Side-chain replacements in a minibinder against a bacterial cytoplasmic protein

The target is a cytoplasmic protein from bacteria, or possibly one domain of it: MKKIVFLLEEPSMKVLLDNLLPRLLSSLEIDTSEVSFKTIPHEGKQDLEKSIPRKLRAWREPGVRFIIVRDQDGADCIRLKKRLYQLCVDAGRDDSVVRIACNELESWFLGDLGAVAAAYNKPEIARLKNKAKFREPDNLSNAAQELKRLIPRYQKLKGARLIAPYIDYRRNHSNSFLILVEGIVRAIGSWR

The starting binder has the sequence: MEKEKDYAKNAYFYVRLIKALFPDISEEVSRKLDSLAREAQKGGRNITPEEFFLELYNVVRKSQ

The two are predicted to dock like this:
């Protein structure tokens, strides 16, 4: 059995992944006895980055692989990904995967306005998918603020709980989300 | 650092991944994806494996 451990910048990422991962395994026809997931949320980027070397060095289970997920949060995406990957290499885990939410987690939600519309029972929101800024949600400098403009009552953790069940990777416009999906499959390695 | 400069082997991996994510694509789209992987094998394009995955994804999304 392969084990994949996600080190996540914040709890909303855990809510999303706990919903997404079973559906992804089903789509790939992967038996749940072949792969297990553990999702570990953190309290921001500093907590995550201190945790990476500790957890990667200390993890005693054989056959484990790590996926690091962090918001871009205005950083240079290439430099950030390289720096986080180097932390994993220095901890002895050069098979780790690093993925960045560009610019932040809410870009992934805005990449699927159908999911947002369904979560809040506001079908008019789905019609905004053709607007230029929502065709490239990773380019939004403040995706959380954009989402709150559409849904004034949006709150990060509650929003993730409401939206995550409707997120569909087959229609998401966020390239960083699609690259996360690719990274998960690559971490699983060979599948049927 | 993820050092995958030669993506020829990865090109067919990504076609297989896209077909798994979209099991209902037409034979025409499927052949298009295979053609893209074959072209990628011929010569090194200056793109990352992730960029190639997104290219394939967009072929399928535009067909729907």
């Amino acid at each position: 059995m392969k084990k994949i451990v996600f080190l996540l910048e914040e709890p909303s990422m855990k809510v999303l992944l706990d919903n997404l991962l079973p559906r992804l395994l089903s789509s790939l026809e992967i038996d749940t006895s072949e792969v297990s997931f553990k999702t570990i949320p953190h309290e921001g980027k500093q907590d995550l980055e201190k945790s990476i070397p500790r957890k990667l060095r200390a993890w005693r289970e054989p056959g484990v692989r790590f996926i690091i997920v962090r918001d871009q949060d205005g950083a240079d995406c290439i430099r950030l990904k390289k720096r986080l990957y180097q932390l994993c290499v220095d901890a002895g885990r050069d098979d780790s995967v690093v993925r960045i939410a560009c610019n932040e987690l809410e870009s992934w939600f805005l990449g699927d306005l159908g999911a947002v519309a369904a979560a809040y029972n506001k079908p008019e929101i789905a019609r905004l998918k053709n607007k230029a800024k929502f065709r490239e949600p990773d380019n939004l400098s403040n995706a959380a603020q954009e989402l709150k403009r559409l849904i004034p009552r949006y709150q990060k953790l509650k929003g993730a709980r409401l939206i995550a069940p409707y997120i569909d990777y087959r229609r998401n416009h966020s390239n960083s989300f699609l690259i996360l999906v690719e990274g998960i499959v690559r971490a699983i390695g060979s599948w049927r | 650092m993820e050092k995958e400069k030669d993506y020829a082997k990865n090109a067919y991996f990504y076609v297989r991944l896209i077909k798994a994510l979209f099991p209902d694509i037409s034979e025409e789209v499927s052949r298009k994806l295979d053609s893209l992987a074959r072209e990628a094998q011929k010569g090194g394009r200056n793109i990352t494996p992730e960029e190639f995955f997104l290219e394939l994804y967009n072929v399928v999304r535009k067909s729907q």

All structures and binding outcomes described here are computed predictions, not measurements.

The first round makes the replacement L54→V in the binder's third helix, where the leucine rests against target N175, L178 and I179. Expected binding is about the same, and the starting design remains the incumbent. Valine loses N175 but keeps both hydrophobic partners, which probably matter more.

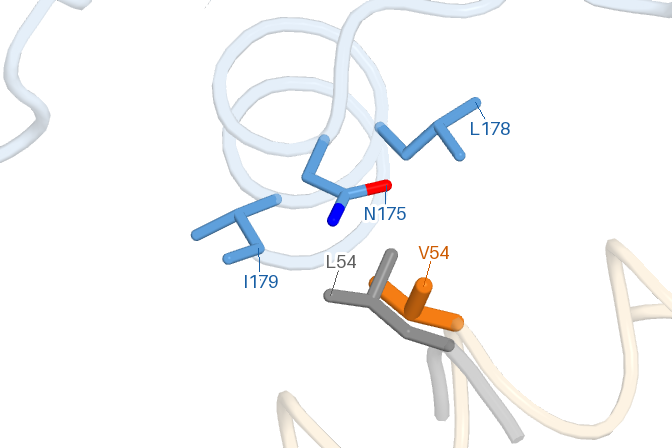
L54→V beside target N175, L178 and I179, with the old side chain gray, the new one orange and target residues blue. Throughout, dashed lines are the polar contacts of just the one model drawn; only those that persist from model to model count as bonds in the text.

Y57→E follows in the same helix. The tyrosine hydrogen-bonds to the backbone of the target loop from Y169 to N172 and lies against R170 and L178. This variant is expected to be a much weaker binder, and it cannot be placed reliably on the target. A short, charged glutamate presumably replaces neither the ring's packing nor the reach of its hydroxyl.

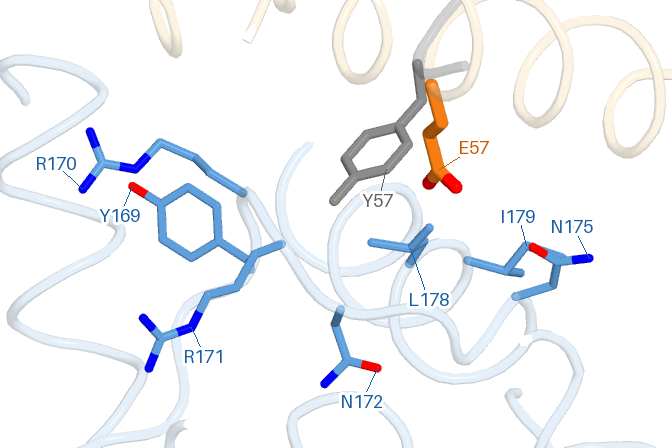
Y57→E, overlaid on the earlier pose, with target Y169 to N172 and L178.

The third round combines Y14→R, E50→F and R61→Q. In the first helix, Y14 contacts and hydrogen-bonds to target E182; in the third, E50 forms a salt bridge with target K81 and touches I179, while R61 hydrogen-bonds to H173. A much weaker binder is expected. No dependable pose emerges, and with several polar contacts disturbed together, no single replacement can be blamed.

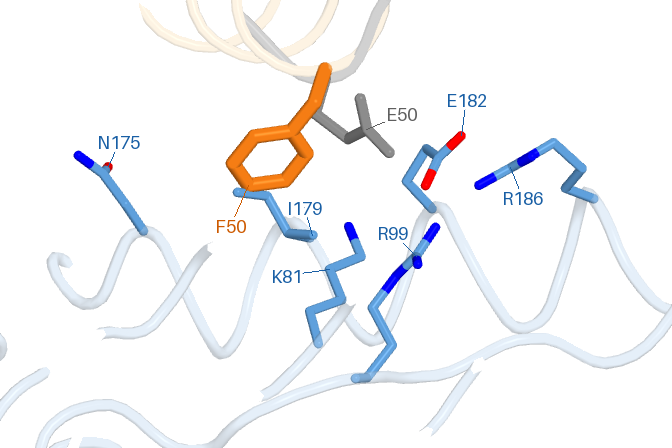
E50→F, overlaid on the earlier pose, near target K81, I179 and E182.

Next, E4→F changes a residue of the binder's N-terminal loop that forms a salt bridge with target R186. The prediction hardly moves, and the incumbent stays. Phenylalanine finds no lasting partner, so the bridge apparently contributes little.

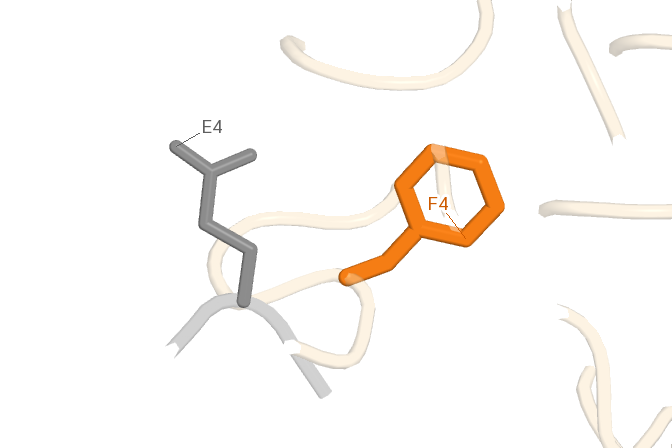
E4→F, with the old binder overlaid on the new pose and no target residue close enough to draw.

Round five pairs N10→G, just before the first helix, with P49→G in the third. Neither original residue has a steady contact with the target. The result is expected to be a stronger binder and becomes the incumbent. The glycines make no steady contacts either, so the interface does not explain the gain. Added backbone freedom may help the helices settle, but the two effects cannot be separated.

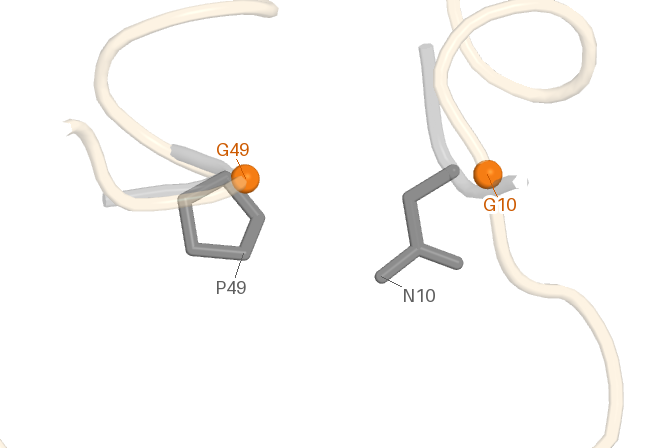
N10→G and P49→G, with no target residue close enough to draw.

With both glycines carried forward, Y7→D and F22→D alter two binder loop positions. Y7 has no regular partner, whereas F22 leans on target R170. This design is expected to be a weaker binder. D22 still touches R170 but forms no salt bridge, and binder Y57 loses its hydrogen bonds to the backbone of target R171 and N172. Removing the neighbouring ring may loosen the hold on that loop, although D7 could also contribute.

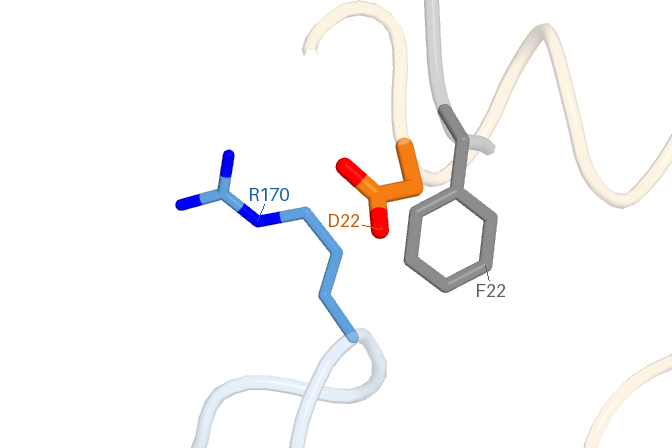
F22→D beside target R170.

A20→N changes a small first-helix residue that sits against target W191. The expectation is a weaker binder. Asparagine keeps the contact, but a polar amide probably suits the tryptophan less well than a methyl group, and it is also less favourable in a helix.

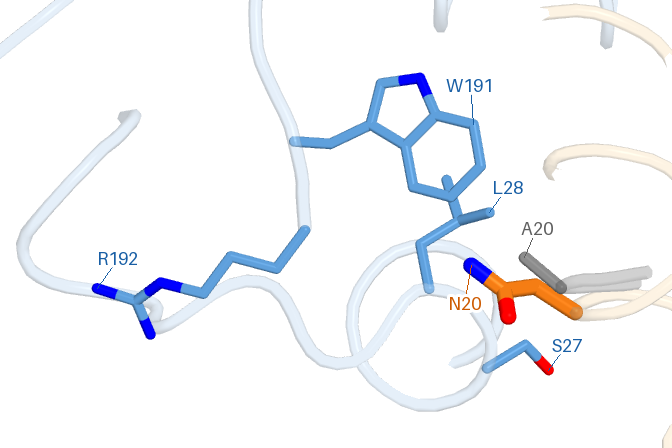
A20→N with target S27, L28, W191 and R192.

The eighth round brings together E4→W, A20→V and L21→F. In the incumbent, E4 has no steady partner, A20 touches target W191, and L21, late in the first helix, touches target Y169. The combination is expected to be a weaker binder. F21 spreads across target L24, Y169, R170 and V181, V20 stays on W191, and W4 finds nothing, while binder Y14 loses a hydrogen bond to target R186. The added bulk may seat the helix less well, though which replacement is responsible is unclear.

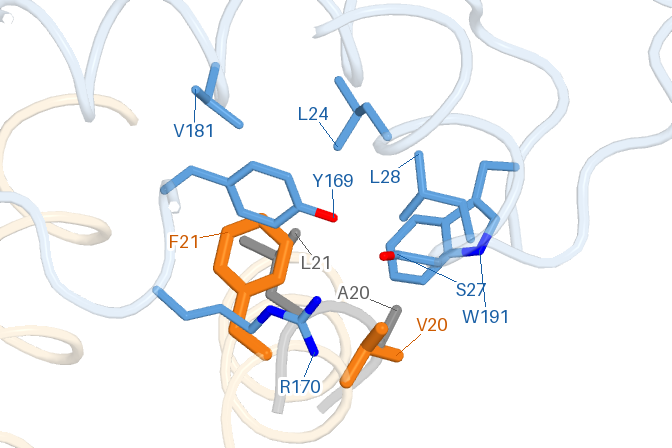
L21→F and A20→V among target L24, Y169, R170, V181 and W191.

Y14→K, R16→A and Y57→F come next. Here Y14 hydrogen-bonds to target E182 and R186, R16 lies along W191, and Y57 bonds to the backbone of the Y169 to N172 loop. Again a weaker binder is expected. K14 only grazes E182 despite its opposite charge, A16 still meets W191, and F57 keeps the packing against R170 and L178 without the hydrogen bonds. The loss of the tyrosine hydroxyls is a plausible cause, though neither is tested alone.

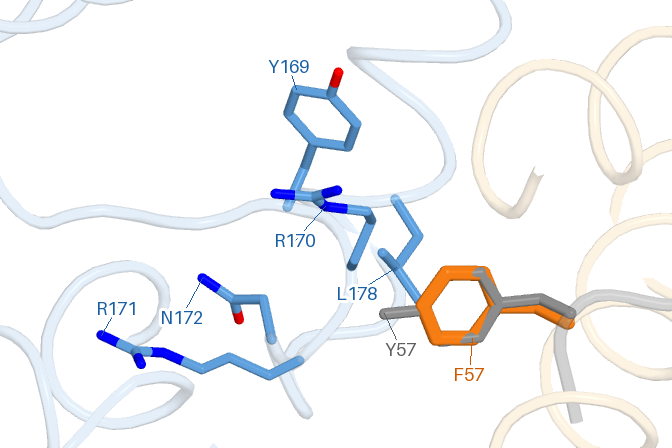
Y57→F with target Y169 to N172 and L178.

Round ten shortens an N-terminal side chain with E4→D, at a position lacking any steady target contact. The variant is expected to bind about as well as the incumbent, which is retained. Aspartate is equally unengaged, consistent with a tolerant position.

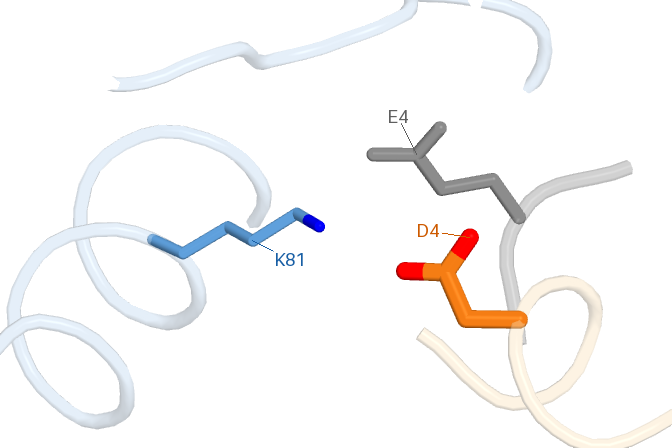
E4→D near target K81, with the old binder overlaid on the new pose.

L21→R then puts a long, charged side chain where leucine meets target Y169. It is expected to give a much weaker binder. The pose shifts, with arginine hydrogen-bonding to the backbone of target R135 and H173 and touching H173 and L178. Meanwhile binder L17 leaves target V185, R16 leaves W191, and Y14 loses its bond to R186. The new bonds seemingly fail to repay the displacement of the first helix.

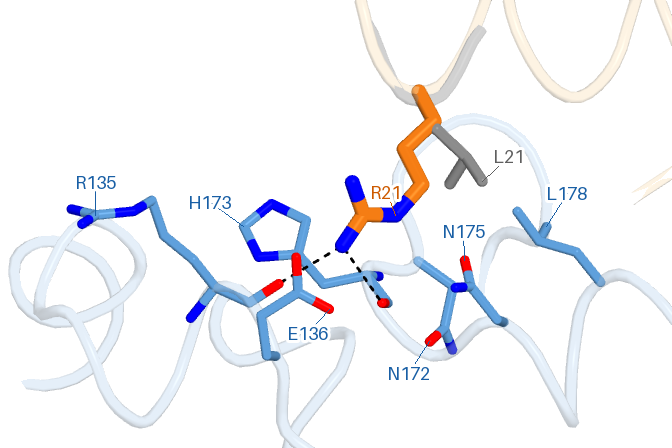
L21→R with target R135, H173 and L178, the old binder overlaid on the new pose.

The twelfth round tests L17→M, L21→D and R61→F. Binder L17 sits against target V185 and W191, L21 against Y169, and R61 hydrogen-bonds to H173 and the backbone of N172. The outcome is an expected much weaker binder, whose position on the target is uncertain. A carboxylate in hydrophobic surroundings and the loss of arginine's hydrogen bonds are both possible causes.

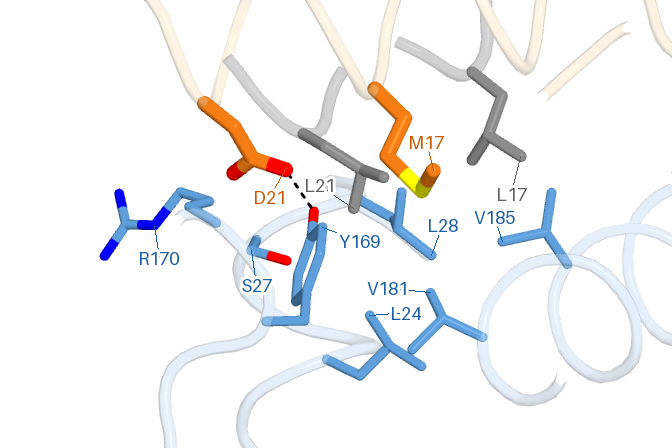
L21→D and L17→M near target L28, Y169, V181 and V185.

L17→V, made alone, shortens the first-helix side chain that touches target V185 and W191. This variant is expected to be a stronger binder and takes over as incumbent. Valine keeps V185, and although binder residues 16, 17 and 20 all leave W191, F13 gains target G189 and A20 gains target L28. The smaller residue probably lets the helix fit this surface more closely.

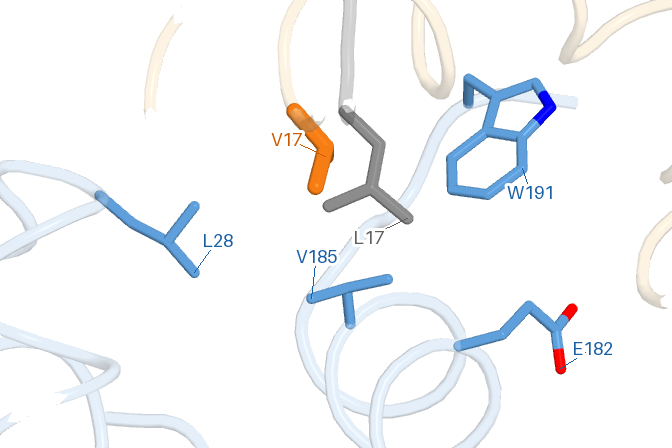
L17→V with target L28, E182, V185 and W191.

On that background, round fourteen makes Y12→D and L21→R in the first helix. Y12 has no steady contact, and L21 now touches target L28 and Y169. A much weaker binder is the expected result. D12 finds no partner, while R21 lies against target R170, R171 and L178 and bonds to the backbone of N172. The pose shifts, separating binder F13 from G189, V17 from V185 and A20 from L28, which suggests that hydrophobic packing is again being sacrificed.

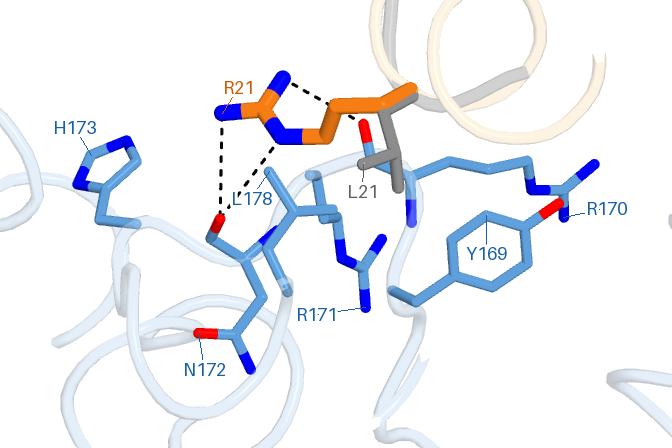
L21→R with target R170 to N172 and L178, the old binder overlaid on the new pose.

Round fifteen makes Y12→D and L21→R together with V60→A. As before, Y12 is unengaged and L21 touches target L28 and Y169; V60, in the third helix, has no steady target contact. This design is expected to be a stronger binder than the incumbent and replaces it. In its shifted pose, R21 rests on target R170 and D12 forms a salt bridge with R192. The N-terminal loop also engages, with binder E2 bridging to target R99 and R186, and D6 to R65.

Only V60→A distinguishes this design from the previous variant, so it accounts for the reversal in this setting. Since alanine makes no steady target contact, the effect is presumably indirect, perhaps through room made within the binder for a different arrangement of the helices or of R21.

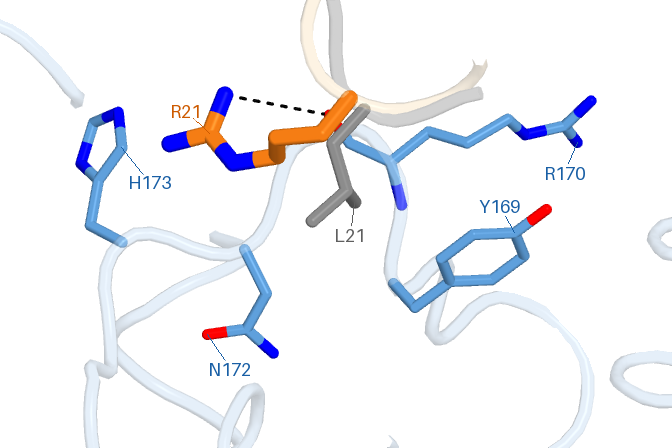
L21→R with target Y169, R170, N172 and H173, the old binder overlaid on the new pose.

From the new incumbent come E2→Q, K3→L and R21→L. Binder E2 bridges to target R99 and R186, touches Y85 and bonds to the backbone of V98. K3 bridges to D94 and bonds through its own backbone to Y85, and R21 touches R170. The variant is expected to be a weaker binder. Leucine returns to target L28 and Y169 as the pose shifts, but Q2 disengages, L3 merely brushes R186, and binder D6 loses its salt bridges. The collapse of this charged network is a likely cause, although the reversion at position 21 may share in it.

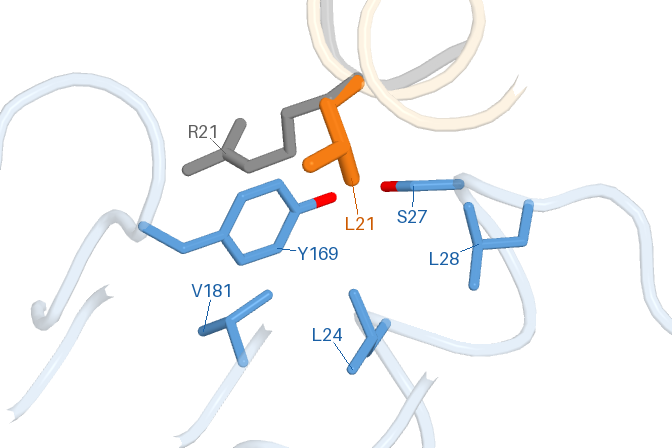
R21→L with target L24, L28, Y169 and V181, the old binder overlaid on the new pose.

Round seventeen makes F13→V, R21→H and E50→L. Binder F13 nestles among target I30, V185, I188, G189 and R192, R21 touches R170, and E50 bridges to K81 beside I179. Together the replacements are expected to yield a much weaker binder. V13 retains only V185, H21 moves to L178 and the backbone of Y169, and L50 keeps nonpolar contacts but cannot pair with K81. The salt bridges of binder K3 and D12 also disappear. Lost aromatic packing and lost charge pairing probably both contribute.

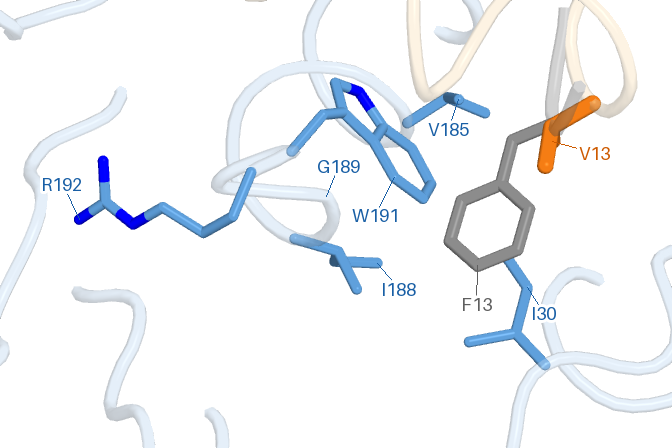
F13→V among target I30, V185, I188, G189 and R192.

The best design overall is that of round fifteen, carrying N10→G, Y12→D, L17→V, L21→R, P49→G and V60→A. It is expected to be a much stronger binder than the starting design, and its interface is predicted with confidence. Its sequence is: MEKEKDYAKGADFYVRVIKARFPDISEEVSRKLDSLAREAQKGGRNITGEEFFLELYNVARKSQ

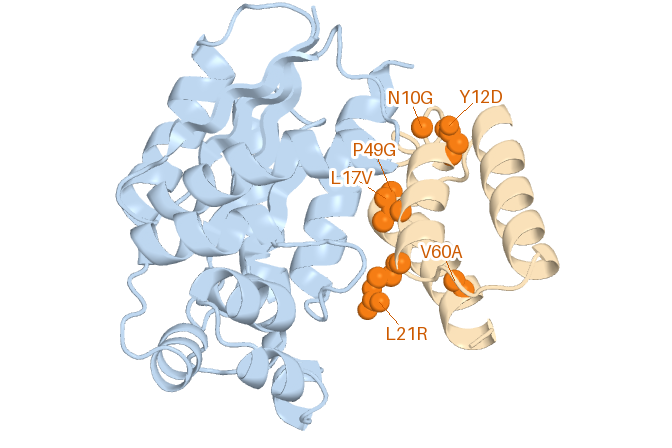
The final complex, with the target pale blue, the binder pale orange and side chains that differ from the start as orange spheres.

The predictions favor a binder that covers the target helix from L178 to G189 with well-fitted hydrophobic side chains. In the final design, aromatic F13 lies by target I30, V185 and I188, compact V17 by L28, V181 and V185, and F53, L54 and Y57 around L178 and I179. Tyrosine appears to suit position 14, where it bonds to target E182 and R186, and also position 57, although its early hydrogen bonds to the target loop are absent from the final pose. Position 20 does best with alanine among the residues tried.

Around this core, the predictions favor complementary charges: acidic binder residues at 2, 6 and 12 facing target R65, R99, R186 and R192, with K3 facing D94 and E50 facing K81. These are supported as a group rather than individually. Position 4 is tolerant, position 54 accepts valine, and the glycines at 10 and 49 are favored as a pair. The changes to avoid are glutamate at 57, asparagine at 20, wholesale removal of the polar contacts, and arginine at 21 without the accompanying alanine at 60.